# Substitutions in a nanobody modelled against an antibiotic biosynthesis monooxygenase

The target is an antibiotic biosynthesis monooxygenase from Alphaproteobacteria, possibly a single domain of it. Its site combines a helical surface, bearing hydrophobic and acidic side chains, with a neighbouring β-strand. The binder is a 113-residue nanobody, which uses its three binding loops (CDR1, CDR2 and CDR3) and part of its framework. All structures here are computer models, and all effects on binding are predicted from them, not measured.

Target sequence: MFVVTVTFTLKPGTRDTFLPLMVENASTSLREEAGCQQFDVCLGDDPETVFLYEVYDDSAAFSAHLESVHFQSFDTAVADMIATKVVHQYSEVIR

Starting nanobody: DVQLQASGGGSVQAGGSLRLSCVASQNISDALFLGWYRQVPGSQRERVALITPLKTSYAGSVEGRFTISRDNAKNSIYLQMNNLKPEDSAVYYCRALGRYDYWGQGTQVTVSS

Computed backbone of the complex, before any changes:
């Protein structure tokens, strides 16, 4: 079990364009990647912050996600909308 | 604060070569992926070349002409561009994705006939 968290801080005024693209990437990942177990798009009080909670079988499954056509298309489509992106990875998960 | 510094752009005639360099201020050995992208005004950024832990890949339009490489000791990413064509004219951006997502400021490549 391999957990990835992503925090996006968006440029002002880009949220309405970013979110549909992000949701499409999340749903495609769940549907088409055998190693993607969970992909949550989380919103809080700050309209420019988007948080992702992602669960993969292992680190190789996460690498496969990063190499996928749907991720690469999403990634280039939103590149100019993002102010910051922070990625954390967790290989040990206690339940 | 300067995380990635791109250089090596310029003007060249079609058929010519350029080598782009990108120096990171941080260690890039643990990056999730490294890449070069390009953008023509009014268009989305286009992936040109990518290094992941598993493989190196290229856009079809540049395969066989461009080579991405890395030098971890120098914290550097390179793009060797051979047999340049006018359609390769763009601003070229290097990128390093790890814990943080860093983009270079861009370097202009102009190819004329």
């Amino acid at each position: 079990m391999f957990v990835v968290t992503v925090t996006f801080t968006l440029k002002p005024g880009t949220r309405d364009t970013f979110l549909p693209l992000m949701v499409e990437n999340a749903s495609t990942s769940l549907r088409e990647e055998a190693g993607c177990q969970q992909f949550d798009v989380c919103l809080g009080d700050d309209p420019e912050t988007v948080f992702l909670y992602e669960v993969y079988d292992d680190s190789a499954a996460f690498s496969a996600h990063l190499e996928s056509v749907h991720f690469q298309s999403f990634d280039t489509a939103v590149a100019d909308m993002i102010a910051t992106k922070v990625v954390h990875q967790y290989s040990e998960v206690i339940r | 604060d300067v995380q990635l510094q791109a250089s090596g752009g310029g003007s060249v005639q079609a058929g010519g070569s350029l080598r782009l360099s990108c120096v990171a201020s941080q260690n890039i050995s643990d990056a999730l992926f490294l890449g070069w992208y390009r953008q023509v005004p009014g268009s989305q950024r286009e992936r040109v070349a990518l290094i992941t832990p598993l493989k190196t890949s290229y856009a079809g339009s540049v395969e066989g002409r461009f080579t991405i490489s890395r030098d971890n000791a120098k914290n550097s990413i390179y793009l060797q561009m051979n047999n340049l064509k006018p359609e390769d004219s763009a601003v070229y951006y290097c990128r390093a994705l790890g814990r943080y997502d860093y983009w270079g400021q861009g370097t202009q490549v102009t190819v004329s006939s």

Numbering runs sequentially along each chain, not by an antibody scheme. Each candidate is made from, and compared with, the parent sequence, meaning the best design so far.

## p.Leu50Gly and p.Asp101Ser

Binder Leu50, in CDR2, grazes target Gln72. Asp101, in CDR3, rests against target Lys85 and shares a backbone hydrogen bond with it. Predicted binding deteriorates sharply versus the parent sequence, which is retained. No reliable binding arrangement emerges. Losing an acid beside a lysine could be costly, but so could glycine's flexibility.

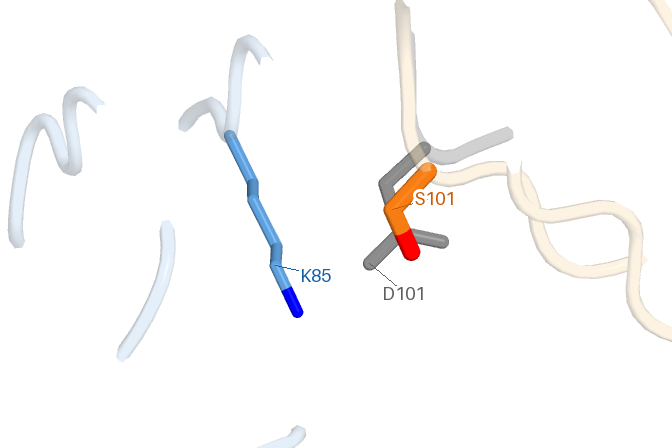
The p.Asp101Ser substitution beside target Lys85, with the old side chain gray, the new one orange and target residues blue. Here and below, any dashes link polar atoms that lie close in one sampled model; some don't hold up in repeat predictions, and the text doesn't count them.

## p.Leu54Ala

Binder Leu54, in CDR2, lies against target Ser63 and Glu67. The substitution is predicted to stabilize binding, and this candidate becomes the parent sequence. Ala54 only brushes Glu67, so added contact cannot explain the gain. A large hydrophobic group may simply suit this polar spot poorly.

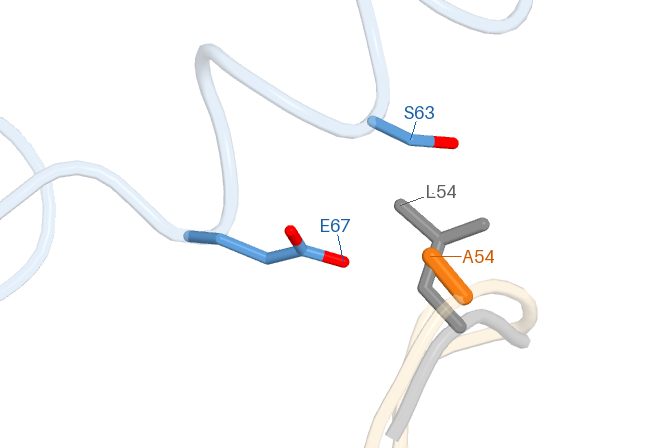
The p.Leu54Ala substitution with target Ser63 and Glu67.

## p.Leu32Ala and p.Arg95Asn

Binder Leu32, in CDR1, nestles against target Phe62 and Val87. Arg95, in CDR3, forms a salt bridge with target Asp75, although it also lies near the like-charged Lys85. The modelled complex seems far more loosely bound, and the pair is discarded. The nanobody has no dependable placement, perhaps because it loses hydrophobic packing and a charge pair together.

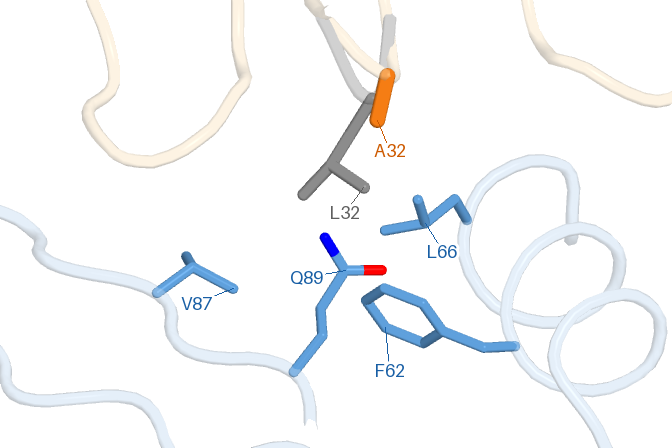
The p.Leu32Ala variant laid onto the earlier pose, with target Phe62, Leu66, Val87 and Gln89.

## p.Leu32Asp

Here binder Leu32, the partner of target Phe62 and Val87, changes alone. Predicted binding falls steeply, so leucine stays. Asp32 contacts target Leu66 and hydrogen-bonds to Gln89. That bond probably cannot repay the cost of stripping water from a carboxylate in a hydrophobic patch.

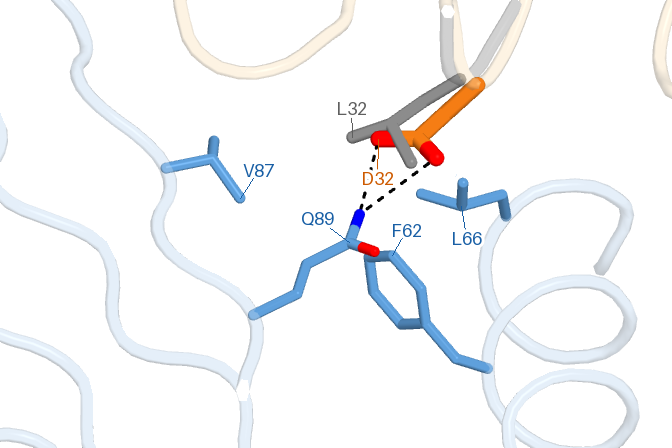
The p.Leu32Asp substitution among target Phe62, Leu66, Val87 and Gln89.

## p.Leu50Phe

Binder Leu50 makes only glancing contact with target Gln72. The computed verdict is destabilizing, and the parent sequence stands. Phe50 presses on target Glu67, while binder Arg47 gains a hydrogen bond to that residue's backbone and Leu32 shifts from target Val87 to Gln89. Binder Leu97 loses target Lys85, and Asp101 approaches the like-charged target Asp75. The rigid ring appears to unsettle the wider interface.

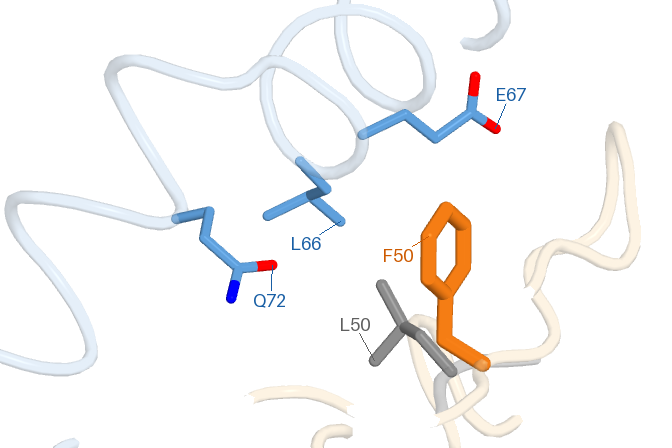
The p.Leu50Phe substitution near target Leu66, Glu67 and Gln72.

## p.Thr56Ile and p.Ser57Thr

Neither of these binder CDR2 residues touches the target consistently. The complex seems about as tightly bound in the model, and the parent sequence is kept. Ile56 and Thr57 also lack lasting contacts, which probably explains the indifference.

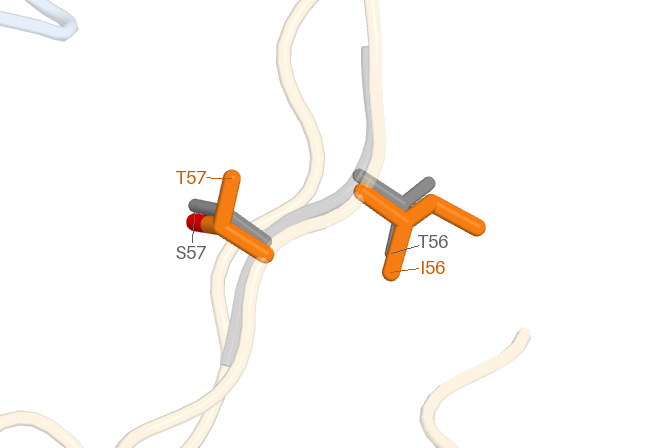
The p.Thr56Ile and p.Ser57Thr substitutions, with no target residue close enough to draw.

## p.Lys55Asn and p.Arg95Leu

Binder Lys55, in CDR2, leans on target Glu67, and Arg95 pairs with target Asp75. Binding is predicted to deteriorate, and neither change is kept. The nanobody docks differently, with Asn55 skimming target Asp16 and Leu95 finding no stable partner. Removing two positive charges from opposite an acidic surface may loosen the original orientation.

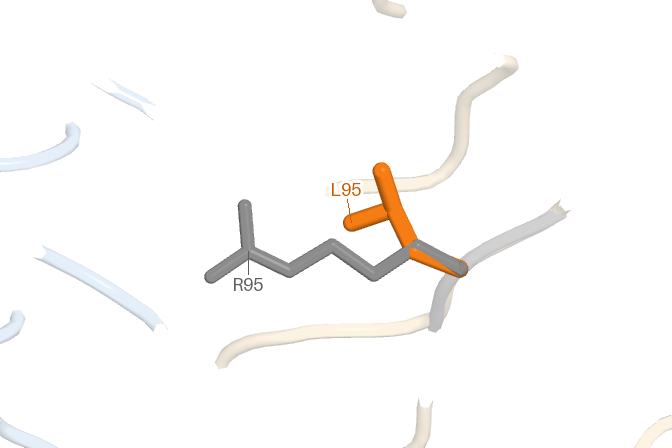
The p.Arg95Leu substitution, with the old binder laid onto the new pose and no target residue close enough to draw.

## p.Asp101Tyr

Binder Asp101 sits against target Lys85. The prediction is strongly destabilizing, so aspartate remains. The candidate has no convincing docked position. A bulky neutral ring may crowd this spot while forfeiting the attraction to lysine.

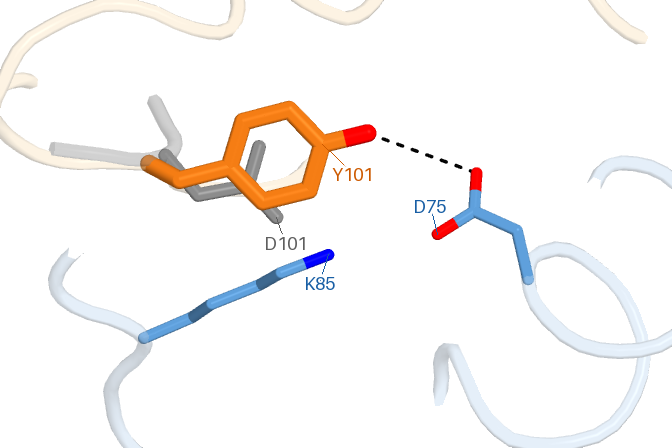
The p.Asp101Tyr substitution near target Asp75 and Lys85.

## p.Arg95Glu and p.Arg99Leu

Binder Arg95 bridges to target Asp75. Arg99, also in CDR3, makes a backbone hydrogen bond with target Val87 and lies against His88. The predicted complex seems much looser, and the candidate is dropped. No trustworthy arrangement is found. Glu95 would repel Asp75, although Leu99 may share the blame.

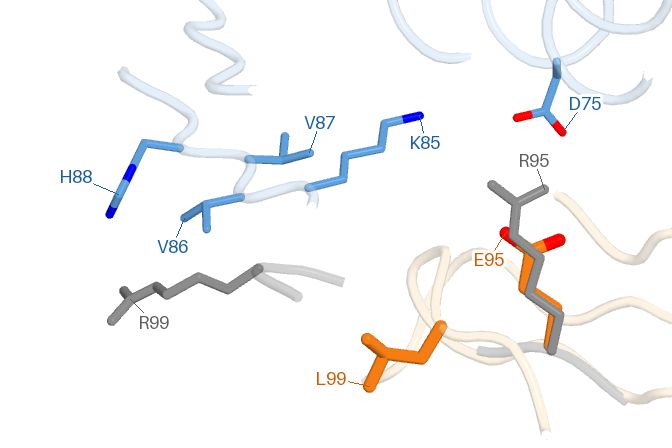
The p.Arg95Glu and p.Arg99Leu variant laid onto the earlier pose, with target Asp75, Lys85, Val86, Val87 and His88.

## p.Leu97Phe

Binder Leu97, in CDR3, packs against target Lys85, whose side chain is largely hydrocarbon. Computed binding deteriorates markedly, so the parent sequence is unchanged. The model cannot place this candidate with confidence. Both residues are hydrophobic, which suggests a problem of size or shape.

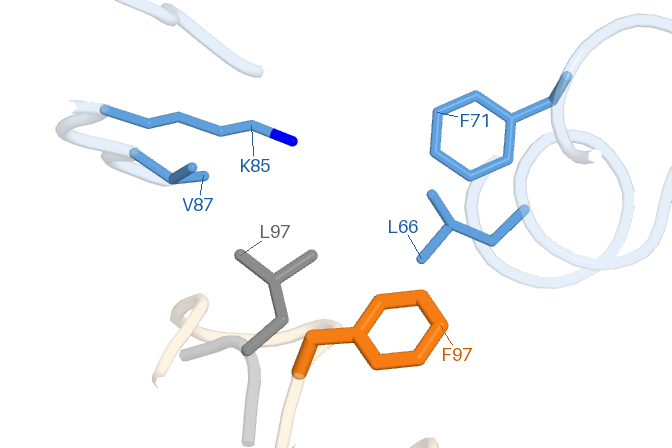
The p.Leu97Phe substitution with target Leu66, Phe71, Lys85 and Val87.

## p.Phe33Glu and p.Tyr100Trp

Binder Phe33, in CDR1, covers target Leu66 and Phe71, while Tyr100, in CDR3, rests on target Val86. The pair is predicted to be highly destabilizing and is not adopted. Trp100 still meets Val86, but Glu33 gives up the hydrophobic contacts and sits near the negative Asp75. Binder Leu32, Thr52 and Leu97 also lose packing. Glu33 is the likelier cause, though it is not tested alone.

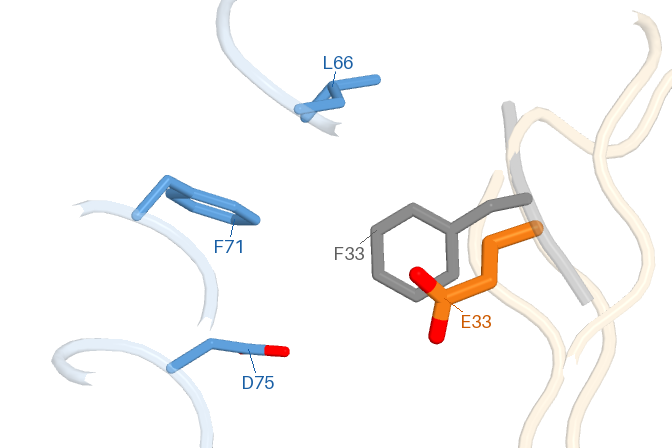
The p.Phe33Glu substitution near target Leu66, Phe71 and Asp75.

## p.Lys55Thr and p.Arg99Glu

Binder Lys55 contacts target Glu67, and Arg99 engages target Val87 and His88. The modelled complex seems more loosely bound, leaving the parent sequence in place. Glu99 preserves both contacts and adds a hydrogen bond to His88, but Thr55 scarcely reaches Glu67. Binder Leu32 trades target Val87 for Leu66, which Phe33 loses. The shift toward negative charge may outweigh the extra bond.

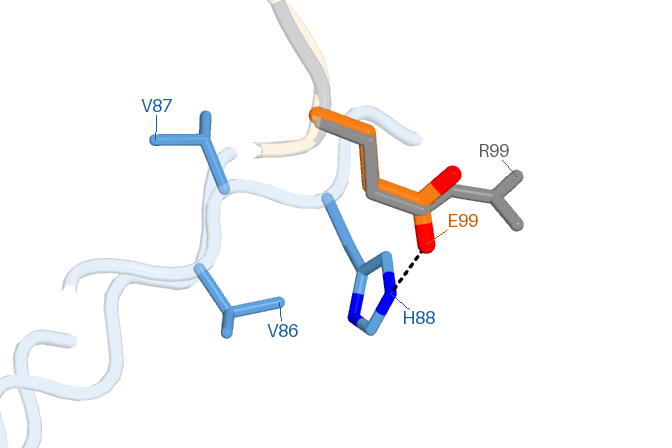
The p.Arg99Glu substitution beside target Val86, Val87 and His88.

## p.Leu50Met and p.Ala54Thr

Binder Leu50 and Ala54 lightly touch target Gln72 and Glu67, respectively. Predicted binding improves, and this candidate becomes the parent sequence. Met50 packs against both target residues, and Thr54 hydrogen-bonds to Glu67. A flexible chain may fit where phenylalanine's ring did not, and a small hydroxyl-bearing residue suits a carboxylate. Either could account for the gain.

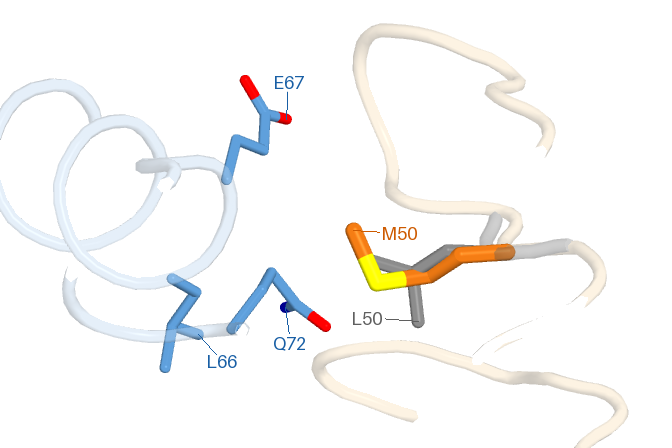
The p.Leu50Met substitution with target Leu66, Glu67 and Gln72.

## p.Met50Lys and p.Thr52Ser

Binder Met50 lies against target Glu67 and Gln72. Thr52, also in CDR2, packs against Glu67 and hydrogen-bonds to it. The computed verdict is stabilizing, and both substitutions enter the parent sequence.

Lys50 forms a salt bridge with Glu67 and a hydrogen bond to the backbone of target Leu66, while Ser52 keeps the bond to Glu67. Binder Arg47 gains a hydrogen bond to target Gln72, although Thr54 loses its bond and Phe33 leaves Leu66. Lysine plausibly combines methionine's reach with a complementary charge, but serine's share is unknown.

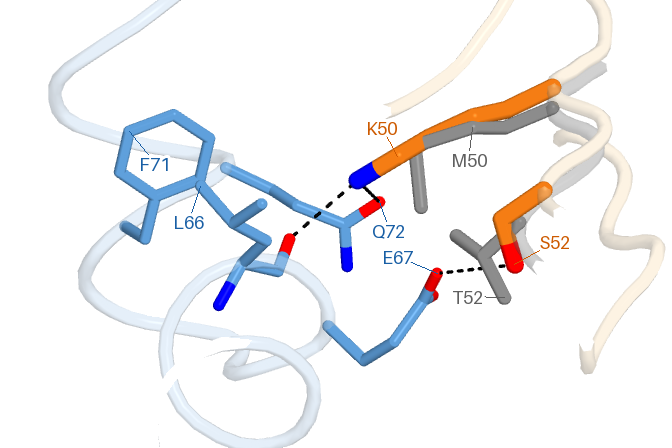
The p.Met50Lys and p.Thr52Ser substitutions with target Leu66, Glu67, Phe71 and Gln72.

## p.Asp101Tyr with Lys50, Ser52 and Thr54

In the current parent sequence, binder Asp101 contacts target Lys85 through packing and a backbone hydrogen bond. With tyrosine, the predicted complex seems far looser, and aspartate is kept. Again no credible placement emerges, so the remodelled CDR2 apparently cannot offset this CDR3 change.

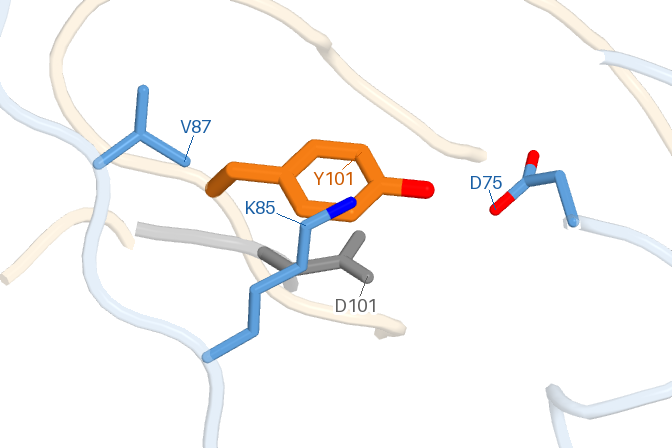
The p.Asp101Tyr substitution with target Asp75, Lys85 and Val87.

## p.Lys55Tyr and p.Arg99Tyr

Binder Lys55 rests on target Glu67, and Arg99 runs beside target Val87 and His88. Binding is predicted to deteriorate severely, and the candidate is set aside. Its position on the target is uncertain. Two flexible cations have become bulky rings, so either charge or shape could be responsible.

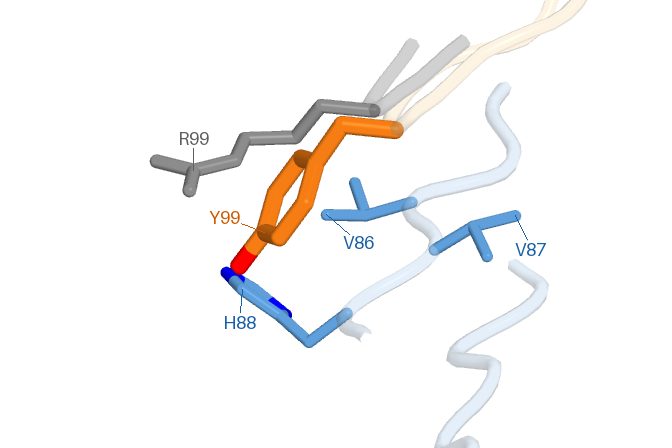
The p.Arg99Tyr variant laid onto the earlier pose, with target Val86, Val87 and His88.

## p.Gly98Tyr and p.Arg99Val

Binder Gly98, in CDR3, grazes target Val87, while Arg99 bonds to its backbone and contacts His88. The pair is predicted to destabilize binding and is not carried forward. Tyr98 adds no appreciable contact, and Val99 keeps the backbone bond but loses His88. Binder Phe33 moves from target Phe71 to Leu66, Leu32 loses Leu66, Leu97 loses Lys85, and Arg47 packs against Gln72. Replacing glycine or shortening arginine may reshape the loop and disturb its neighbours.

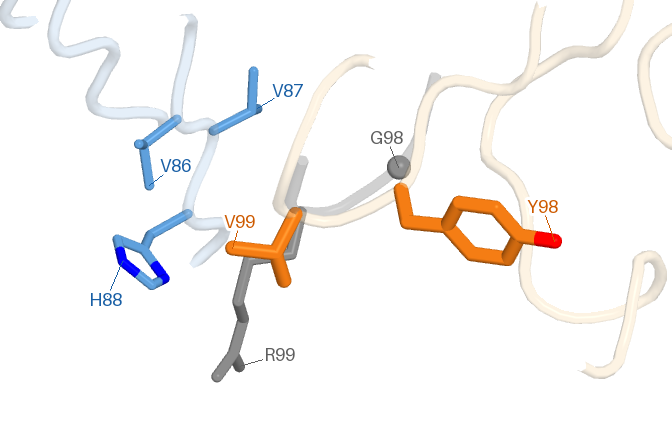
The p.Gly98Tyr and p.Arg99Val substitutions beside target Val86, Val87 and His88.

## p.Arg95Ile and p.Tyr100Asn

Binder Arg95 pairs with target Asp75, and Tyr100 covers target Val86. The modelled complex seems much more loosely bound, so the parent sequence stands. No well-defined docking results. Isoleucine cannot form the salt bridge and asparagine offers little hydrophobic surface, so both losses may matter.

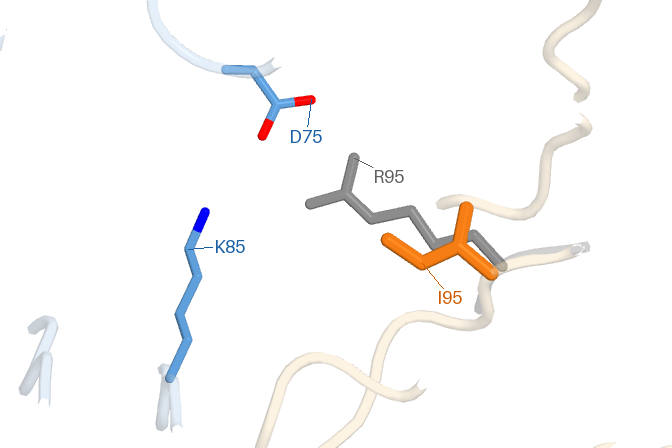
The p.Arg95Ile variant laid onto the earlier pose, with target Asp75 and Lys85.

## p.Lys50Gly and p.Tyr100Ile

Binder Lys50 engages target Glu67 and the Leu66 backbone, while Tyr100 lies on target Val86. Predicted binding deteriorates greatly, and both changes are rejected. Gly50 has no persistent contact, and Ile100 only skims target Lys85 and Val86. Binder Leu32 and Phe33 lose target Leu66 and Phe71, respectively. Binder Arg47 swaps its hydrogen bond to Gln72 for packing and bridges to Asp75, and Thr54 bonds to Glu67 again. These gains apparently cannot make up for the losses in all three loops.

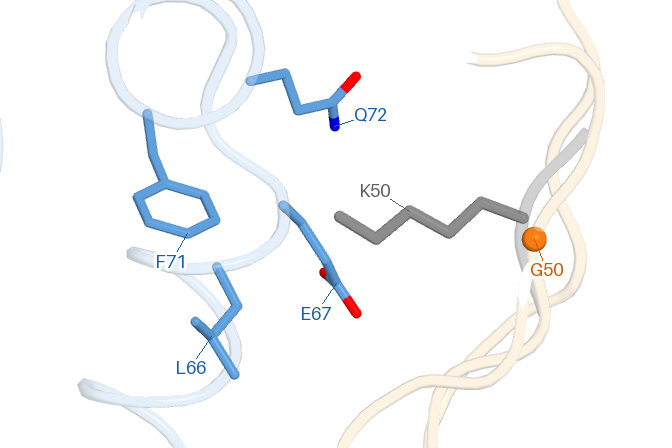
The p.Lys50Gly substitution with target Leu66, Glu67, Phe71 and Gln72.

## The resulting design

The best design overall carries p.Leu50Lys, p.Thr52Ser and p.Leu54Thr, all in CDR2. Its interface is modelled with confidence, and its predicted binding is far better than that of the starting nanobody.

Final nanobody: DVQLQASGGGSVQAGGSLRLSCVASQNISDALFLGWYRQVPGSQRERVAKISPTKTSYAGSVEGRFTISRDNAKNSIYLQMNNLKPEDSAVYYCRALGRYDYWGQGTQVTVSS

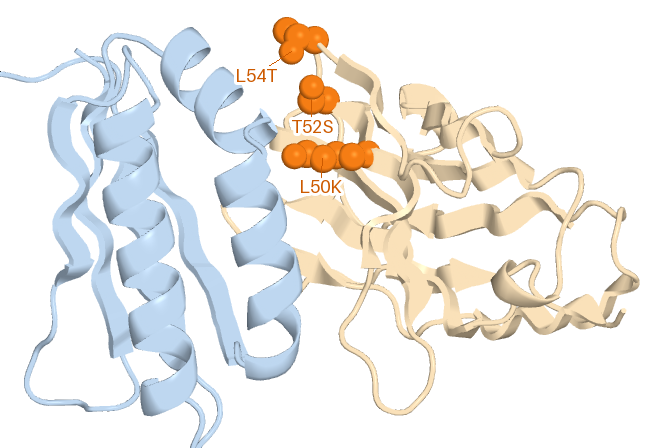
The whole final complex, with the target pale blue, the binder pale orange and side chains that differ from the start as orange spheres.

## What the target wants from a binder

Around target Glu67, the predictions favor polar and positive side chains: a long, flexible lysine at binder position 50, serine at 52, a small residue at 54 and the original Lys55. Binder Arg95 supplies another positive charge opposite target Asp75, and every candidate replacing it fares worse, though always alongside a second change.

The hydrophobic patch of target Phe62, Leu66 and Phe71 favors binder Leu32 and Phe33. Along the target strand from Lys85 to His88, the models prefer the original CDR3, with Leu97 and Tyr100 packing and Arg99 and Asp101 making backbone hydrogen bonds.

The framework contacts are modelled but never varied. Binder Gln39 and Arg45 meet target Asp80, Arg47 bonds to Gln72, and Tyr37, Gln44 and Trp103 rest on Thr76, Ala77 and Ala79, respectively. Binder positions 56 and 57 tolerate the one pair of changes tried.

The predictions argue against acids facing the hydrophobic patch or Asp75, and against aromatic rings at binder positions 50, 97 and 101. They favor matching charge and shape to each part of the site over simply adding bulk.